The target is an MPN domain-containing protein from Paenibacillus, and the chain shown may be only one domain of it. MPN domains are a widespread family, and some members are zinc-dependent enzymes that cut ubiquitin-like tags from proteins. No one has measured binding here: the structures and the effects alike are the output of a structure prediction model.

Target sequence: MIITQEVFTALERHLFEKHPYEACGILLGHMDQHHVIRLLQYIPIPNTAPNPLHHFELDPGIWVKHVLGTANMIGIFHSHPNSSPYPSPEDLESLQQYGTLLKAYLIGSLTYDKKQMELKGYTIQKNGEQLTLNESSLSMT

The binder is a minibinder of 85 residues built from short helices.

Starting design: GNEYKRRVFREVLKYLKENGDEESLRKALRLLFFSFPPSELTEEELEALRSLLNSSKEVQEEIYEEFVESGDEESLKEVLKRFRR

Structure prediction before any mutation:
């Protein structure tokens, strides 16, 4: 998948602004003629989880408004403020809730020196009755 | 959890009250049945869901076909059992 420098910067800014709480939001873009996901815009969404240090929940009013009414919605992002950018069991549960209409799942963490974001991108696939994540290459333009 | 899913359900109903086009309805029903199904619904919530399902036969048939393809019929069967009362 391909991400713009503008989107990467917006994700990193949001991760740092919300630290030590999980940041989350939605991604707009499209799948191109070669089936490559292109991420073109990030919209931060308030995290309404009761324990935002360890969990994320997209604000239900804002999420519903976007998932039903915003063109080119293609994915979600959330941060791991104190862990690596690999999906946890809870992230796989969130995938079942948020991922049905989406194609991309992004997770951002801090680098070891805590000065930059490390970003991983995953594509969403359906395997039988459940959604799964496959790690994708992530190129910046 | 189940409280979050019920909040999503209520926000979907609120959205469709103001934005009742077929595409919004299609996305909303897919979201409710496949992503955010509440485990239990009140009689008021069941009536609201029944009304949505009956508002477009084309959308209703598309949702049924998707359930059959996915094998995820249990959630719809539970809702439909309550409609037959």
């Amino acid at each position: 998948m391909i991400i713009t420098q503008e989107v990467f910067t917006a994700l990193e800014r949001h991760l740092f602004e919300k630290h030590p709480y999980e940041a989350c939001g939605i991604l707009l873009g499209h799948m191109d003629q070669h089936h490559v996901i292109r991420l073109l815009q990030y919209i931060p969404i308030p995290n309404t989880a009761p324990n935002p240090l360890h969990h994320f929940e997209l604000d239900p009013g804002i999420w519903v408004k976007h998932v039903l009414g915003t063109a080119n919605m293609i994915g979600i992002f959330h941060s791991h403020p104190n862990s690596s950018p690999y999906p946890s069991p809870e992230d796989l549960e969130s995938l079942q809730q948020y991922g049905t209409l989406l194609k991309a799942y992004l997770i951002g963490s801090l680098t070891y020196d805590k000065k930059q974001m490390e970003l991983k991108g995953y594509t969403i696939q359906k395997n039988g009755e459940q959604l799964t994540l496959n790690e994708s290459s992530l190129s910046m333009t | 959890g189940n409280e979050y899913k019920r909040r999503v359900f209520r926000e979907v109903l609120k959205y469709l009250k103001e934005n009742g086009d077929e595409e919004s309805l299609r996305k909303a029903l897919r979201l409710l049945f496949f992503s955010f199904p509440p485990s239990e619904l009140t009689e008021e919530e069941l009536e609201a869901l029944r009304s949505l399902l009956n508002s477009s036969k084309e959308v209703q048939e598309e949702i049924y076909e998707e359930f059959v393809e996915s094998g995820d019929e249990e959630s719809l069967k539970e809702v439909l059992k309550r409609f037959r009362r």

The site is a mostly nonpolar surface on the target. One helix offers Pro60, Gly61, Trp63, Val64, Val67, Leu68 and Gly69, with Glu57 and Leu58 in the loop before it. Gln97 and Tyr98 lie beside it, followed by the loop residues Thr100 and Leu101.

The starting design meets this surface with two helices. In helix 1, the binder's Tyr4 packs against the target's Glu57, Leu58, Pro60 and Tyr98, and hydrogen-bonds to Tyr98 and to the backbone of Leu58. Further along, Arg7 covers Pro60, Glu11 lies on Pro60, Gly61 and Val64, Val12 on Val64 and Leu68, and Tyr15 on Lys65 and Leu68. In helix 2, Lys27 and Ala28 both rest on Leu68, Arg30 and Leu31 on Leu101, and Ser35 hydrogen-bonds to Thr100. This design is the first parent, and each mutant is compared with the parent of its moment.

Entry Y15L, in helix 1 — effect: predicted to be strongly unfavorable for binding. The parent is kept. Tyr15 lies against the target's Lys65 and Leu68, but with leucine the model settles on no reliable placement, so the new contacts can't be read. Leucine is smaller and has no aromatic ring, which may leave Leu68 less well covered.

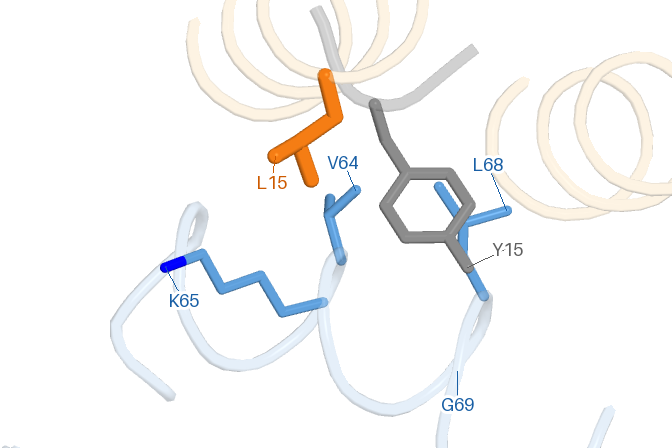
Y15L in close-up, with the old side chain gray, the new one orange, and the target's Val64, Lys65, Leu68 and Gly69 blue. Each close-up shows one of several predicted models, with close polar atoms joined by dashes; the description keeps to bonds found in a majority of the models.

E11N + A28L, one change in each of the two contacting helices, strongly disfavors binding to the target in the prediction, and the parent stays. Glu11 had covered the target's Pro60, Gly61 and Val64, while Ala28 sat on Leu68. The mutant has no trustworthy pose, so neither new side chain can be assigned a contact. The result belongs to the pair, and nothing here separates the two changes.

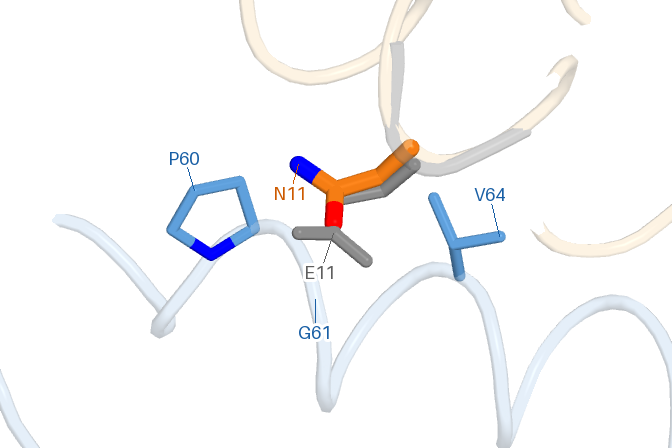
E11N in close-up, with the target's Pro60, Gly61 and Val64.

The Y4V + K27V change seems to hurt, and by a large margin in the model; it is not carried forward. Tyr4 brings broad packing and two hydrogen bonds, and Lys27 rests on the target's Leu68. Valine has no hydroxyl group, so it can't replace Tyr4's side-chain hydrogen bonds, which is one probable cost. The model offers no dependable pose, and the share due to K27V is unknown.

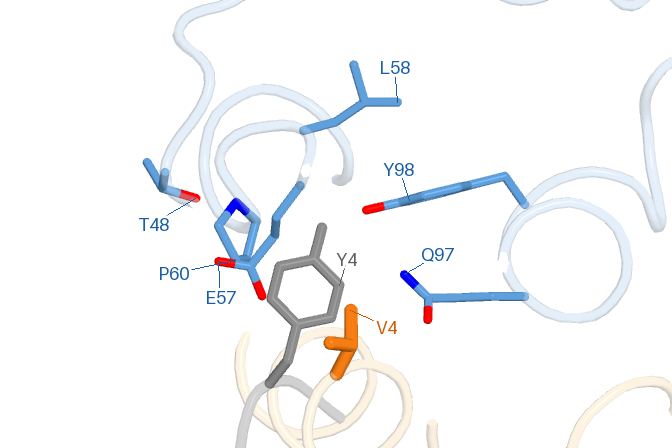
Y4V in close-up, with the target's Thr48, Glu57, Leu58, Pro60, Gln97 and Tyr98.

When V8G + F34I is introduced into the parent, predicted binding to the target is greatly weakened, so the parent is unchanged. Both old side chains make only light contact: Val8, in helix 1, grazes the target's Pro60 and Val64, and Phe34, in helix 2, grazes Thr100. Such slight contacts don't account for so large a drop, and the mutant's own placement is too uncertain to help.

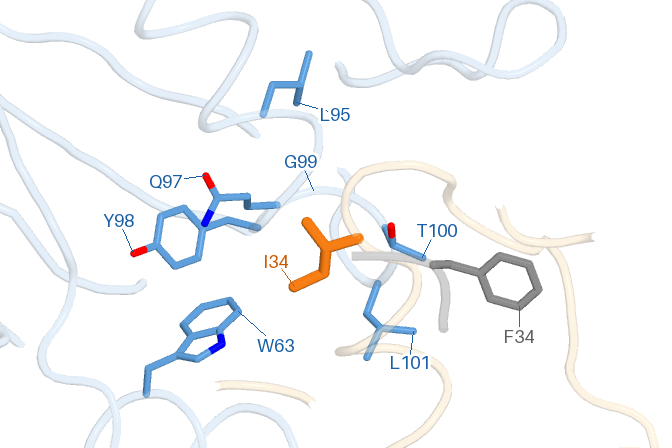
F34I, laid onto the earlier design's pose, with the target's Trp63, Leu95, Gln97, Tyr98, Gly99, Thr100 and Leu101.

Entry A28E, in helix 2 — effect: predicted to be strongly unfavorable for binding. The parent stands. This change is made alone, so the loss is its own. Ala28 is a small side chain resting on the target's Leu68; glutamate is longer and negatively charged, and probably suits a nonpolar neighbor poorly. The model finds no convincing pose for the mutant.

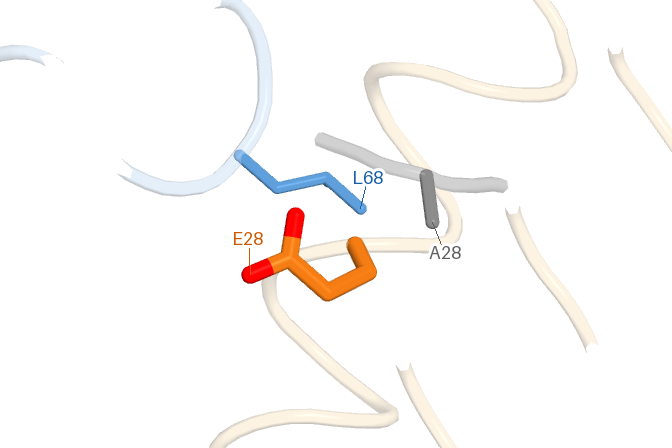
A28E in close-up, with the target's Leu68.

A28S + S35V, both in helix 2, has a neutral influence on predicted binding to the target, and the parent is retained. Ser28 still packs against the target's Leu68, as alanine did. Val35 gives up the hydrogen bond to Thr100 and packs on Gln97 instead. Elsewhere, the backbone of the binder's Gly1 gains a hydrogen bond to Gln97, and Arg7 forms a salt bridge with Asp59. Tyr4 trades its hydrogen bond to Tyr98 for one to Trp63, and Val12 no longer packs on Val64. These gains and losses may roughly cancel.

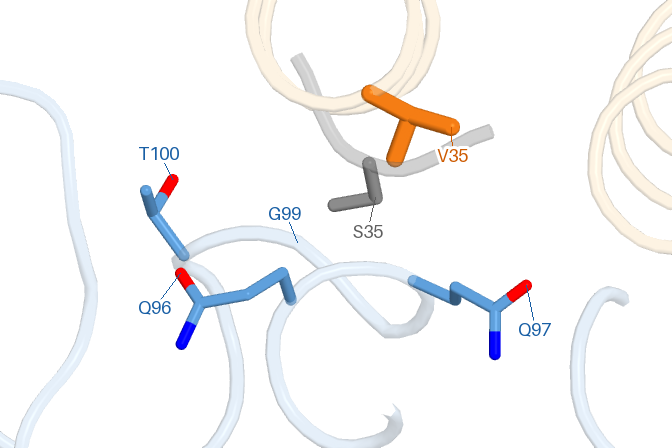
S35V in close-up, with the target's Gln96, Gln97, Gly99 and Thr100.

The R30F change seems to hurt badly, according to the model, and the parent holds its place. Phe30 actually packs on more of the target than Arg30 did, touching Thr100 as well as Leu101. Against that, Ser35 loses its hydrogen bond to Thr100. That loss was tolerated in the previous mutant, where other contacts changed too, so the contacts leave most of this drop unexplained.

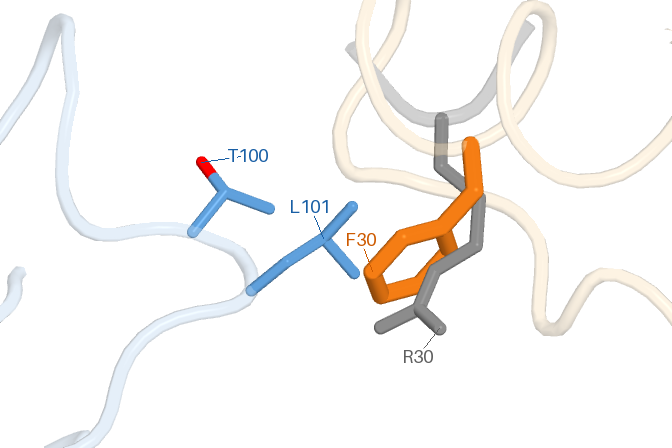
R30F in close-up, with the target's Thr100 and Leu101.

When V8M + K27F is introduced into the parent, predicted binding to the target is greatly weakened; the mutant is set aside. Met8 still only skims the surface, now reaching the target's Trp63 besides Pro60 and Val64. Phe27 replaces Lys27's firm contact with Leu68 by a light touch on Leu68 and Leu101. Leu31 gains packing on Val67, and Asp72 a salt bridge with Lys126, but Glu11 loses Pro60 and Ser35 loses its hydrogen bond to Thr100. The two changes can't be told apart.

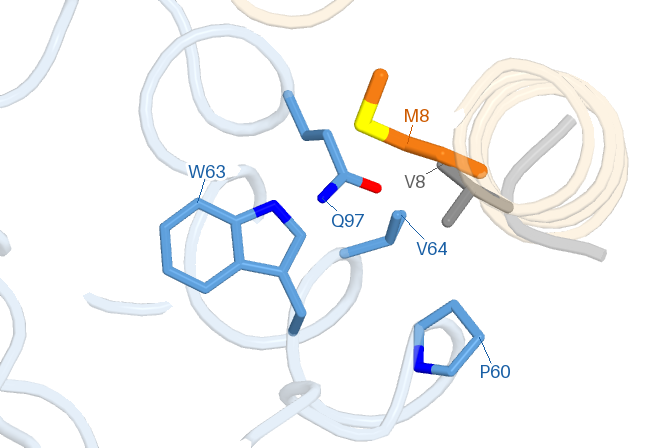
V8M in close-up, with the target's Pro60, Trp63, Val64 and Gln97.

Entry A28I, in helix 2 — effect: predicted to be strongly unfavorable for binding. The parent continues. Isoleucine is nonpolar, like the target's Leu68 beneath it, so charge is not the issue this time. It is much bulkier than alanine, and there may be too little room for it. No reliable pose emerges to confirm this.

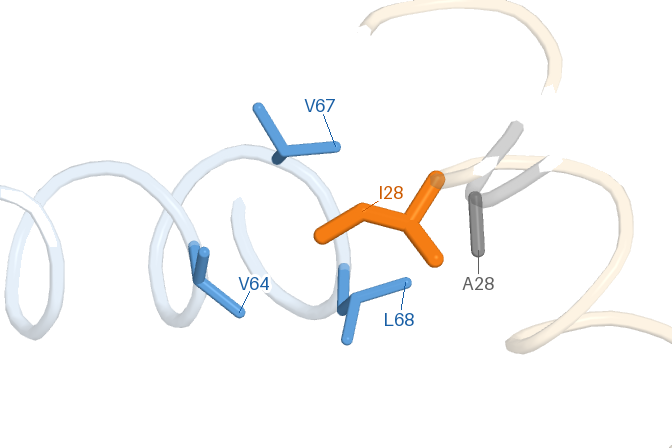
A28I in close-up, with the target's Val64, Val67 and Leu68.

V8K, in helix 1, strongly disfavors binding to the target in the model's estimate, and the parent remains. Val8 only brushes the target's Pro60 and Val64. Lysine brings a positive charge to these nonpolar neighbors, which is a plausible part of the cost. The mutant's placement is unsettled, so its real surroundings are unknown.

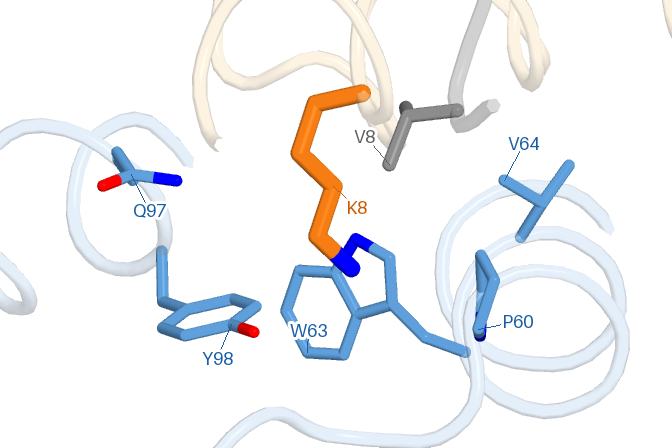
V8K, laid onto the earlier design's pose, with the target's Pro60, Trp63, Val64, Gln97 and Tyr98.

The D72F change seems to help: predicted binding is better, and the mutant becomes the new parent. Residue 72 sits in a binder loop, away from the two main contacting helices. Asp72 had no lasting contact with the target, whereas Phe72 packs on Glu129, a loop residue at the edge of the site. The larger side chain probably adds contact where there was none.

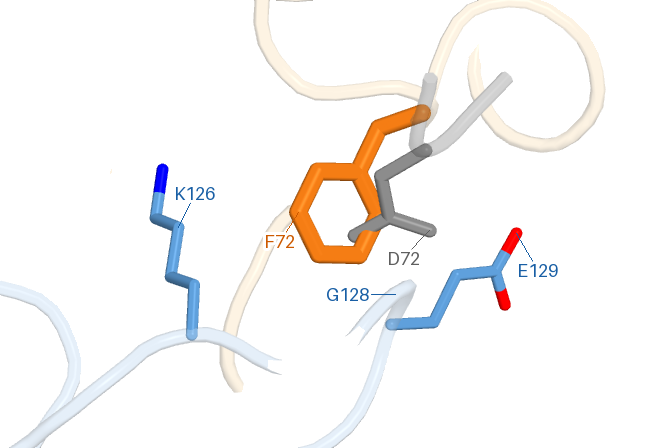
D72F, with the old binder laid onto the new pose, and the target's Lys126, Gly128 and Glu129.

When Y4K + K5F is introduced into the new parent, predicted binding to the target is greatly weakened, and the change is dropped. In this parent Tyr4 also packs on the target's Gln97, and that is the only one of its contacts Lys4 keeps. Lys5 had merely grazed Gln97, and Phe5 finds no steady partner. Arg7 gains a salt bridge with Glu57 and Phe72 packs on Lys126, while Val12 loses Leu68. Losing tyrosine's aromatic ring is a likely cost, though K5F may contribute.

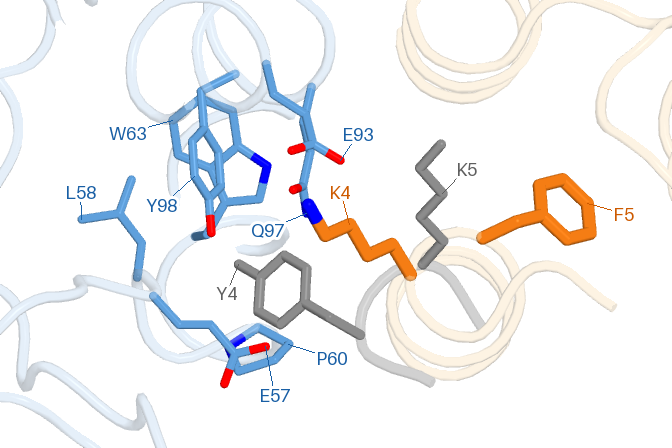
Y4K + K5F in close-up, with the target's Glu57, Leu58, Pro60, Trp63, Glu93, Gln97 and Tyr98.

Entry L31F + R50K — effect: predicted to be favorable for binding. This mutant becomes the parent. In helix 2, Leu31 had touched the target's Val67, Leu68, Thr100 and Leu101 only lightly; Phe31 packs firmly on Val67. In helix 3, residue 50 has no steady target contact before or after. Tyr15 gives up Lys65. The larger aromatic side chain may well be the useful part, but the two changes were never tested apart.

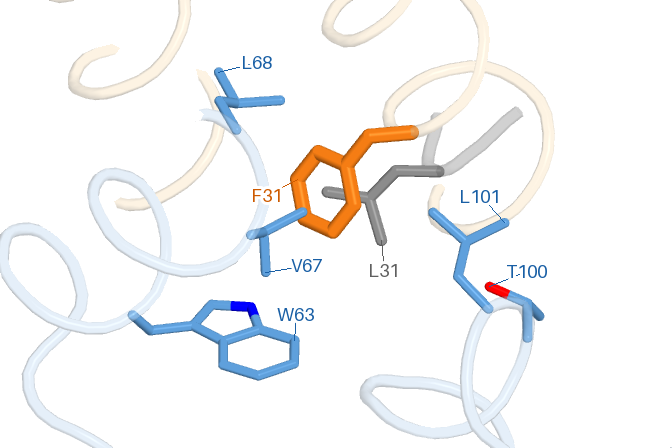
L31F in close-up, with the target's Trp63, Val67, Leu68, Thr100 and Leu101.

Y4F + F72D, which restores the original aspartate in the loop, disfavors binding to the target in the prediction, by a clear but not extreme margin. The parent is kept. Phe4 still packs on the target's Glu57, Pro60, Gln97 and Tyr98, but loses Leu58 and both hydrogen bonds, as expected without the hydroxyl. Asp72 only skims Lys126, where Phe72 had packed on Lys126 and Glu129. Phe34 also loses its packing on Thr100. Either change could carry the cost.

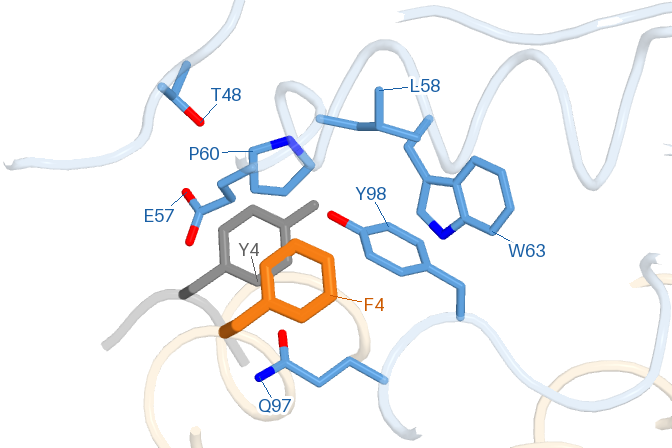
Y4F in close-up, with the target's Thr48, Glu57, Leu58, Pro60, Trp63, Gln97 and Tyr98.

The K5M + V12L change, all within helix 1, seems to hurt severely in the model, and the parent stays. Met5 loses Lys5's faint contact with the target's Gln97. Leu12 keeps Val64 but no longer packs on Leu68, even though it is larger than valine. Tyr15 regains Lys65, which evidently does not compensate. The contact changes look modest beside the size of the drop.

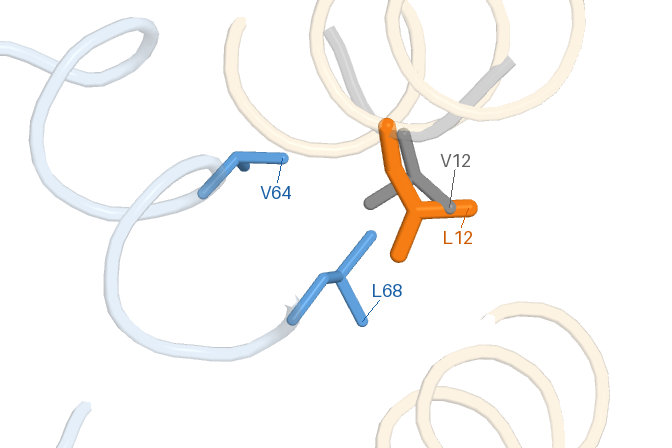
V12L in close-up, with the target's Val64 and Leu68.

When F72N + E73R is introduced into the parent, predicted binding to the target is left essentially unchanged, so the parent is not replaced. Asn72 exchanges the packing on the target's Lys126 and Glu129 for a hydrogen bond to Lys126. Residue 73, at the start of helix 5, has no steady target contact in either form. A polar contact may be standing in for the aromatic one, although E73R could be masking a difference.

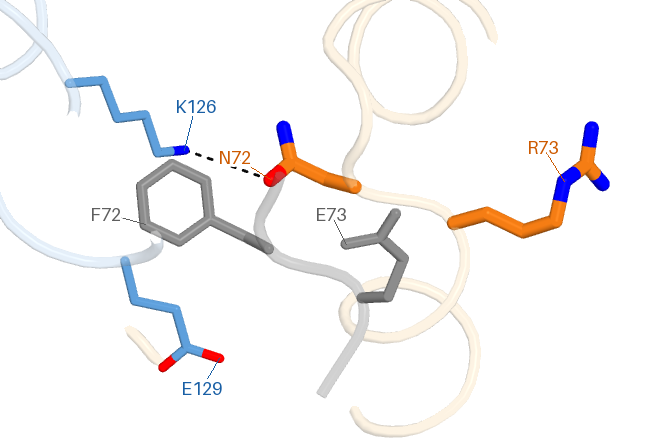
F72N + E73R in close-up, with the target's Lys126 and Glu129.

Entry V8A + S75A — effect: predicted to be strongly unfavorable for binding. The parent holds. Ala8 keeps only a faint touch on the target's Val64, without Pro60 and Trp63. In helix 5, Ser75 had hydrogen-bonded to Glu129, and alanine has no side-chain group that can do so. Tyr4 gains Trp63 but loses its hydrogen bond to Tyr98, and Phe72 no longer packs on Glu129. The blame can't be divided between the two changes.

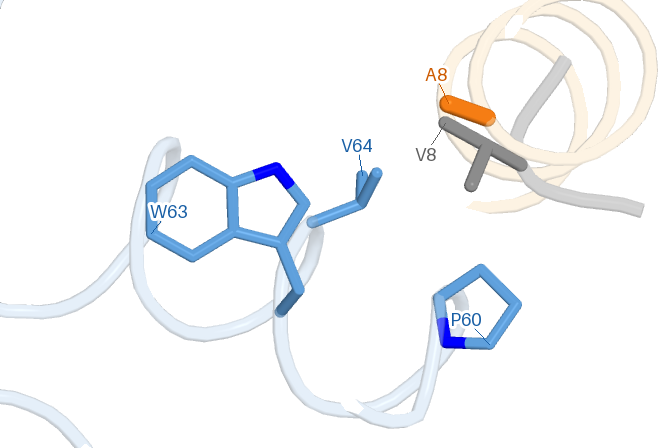
V8A in close-up, with the target's Pro60, Trp63 and Val64.

V12I + G71E disfavors binding to the target in the model, a plain loss rather than a drastic one, and the parent is unchanged. Ile12 still packs on the target's Val64 and Leu68, and Tyr15 regains Lys65. In the loop, Glu71 packs on Lys126, but neighboring Phe72 loses Glu129. Placing a negative charge near the negative Glu129 may be part of the cost, though the contacts alone don't settle it.

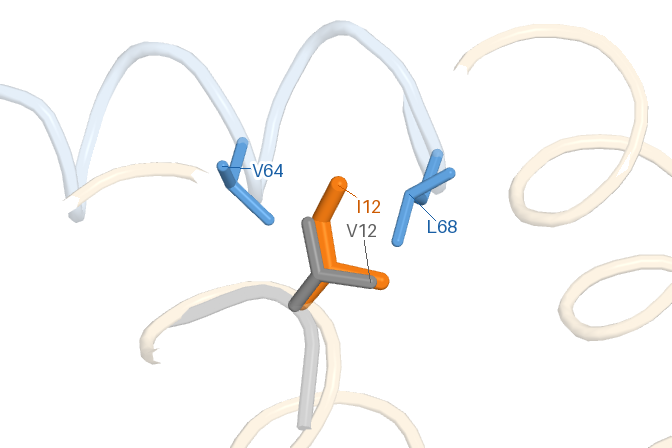
V12I in close-up, with the target's Val64 and Leu68.

The best design overall is therefore the parent carrying D72F, L31F and R50K, which is predicted to bind better than the starting design.

Final design: GNEYKRRVFREVLKYLKENGDEESLRKALRFLFFSFPPSELTEEELEALKSLLNSSKEVQEEIYEEFVESGFEESLKEVLKRFRR

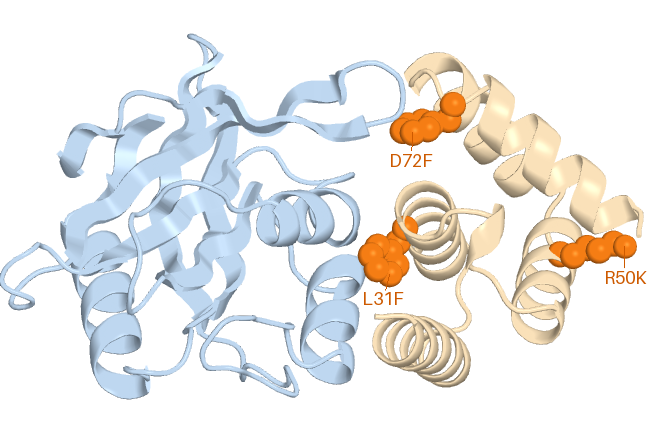
The whole final complex, with the target pale blue, the binder pale orange, and the side chains that differ from the start shown as orange spheres.

For this target, the predictions favor a binder that covers the nonpolar helix from Pro60 to Leu68 closely and then adds contact at the edges. Tyrosine is the favored residue at position 4, where it combines aromatic packing with hydrogen bonds. Valine, lysine and phenylalanine all came out worse there, phenylalanine least severely, though each arrived with a second change. Tyrosine is also favored at 15, where leucine alone was costly.

Position 28, over the target's Leu68, calls for a small side chain. Alanine works and serine appears tolerated, while glutamate and isoleucine each failed alone. Valine is the safest choice at 12 and at 8. At 8, lysine failed alone, and glycine, methionine and alanine failed in pairs, even though the residue barely meets the target. Arg30 is best left in place, since phenylalanine there was costly despite its added contact.

The edges offer more freedom. Phenylalanine at 31, packing on the target's Val67, is favored, with the caution that R50K came with it. At 72, phenylalanine helped by itself, and asparagine appears to serve about as well through Lys126. Keeping Ser75 for its hydrogen bond to Glu129 is sensible but not proven separately, and the same holds for Glu11 and Lys27. Above all, the predictions advise against bulk or charge at 28, against giving up Tyr4, and against assuming that a longer contact list means a better binder.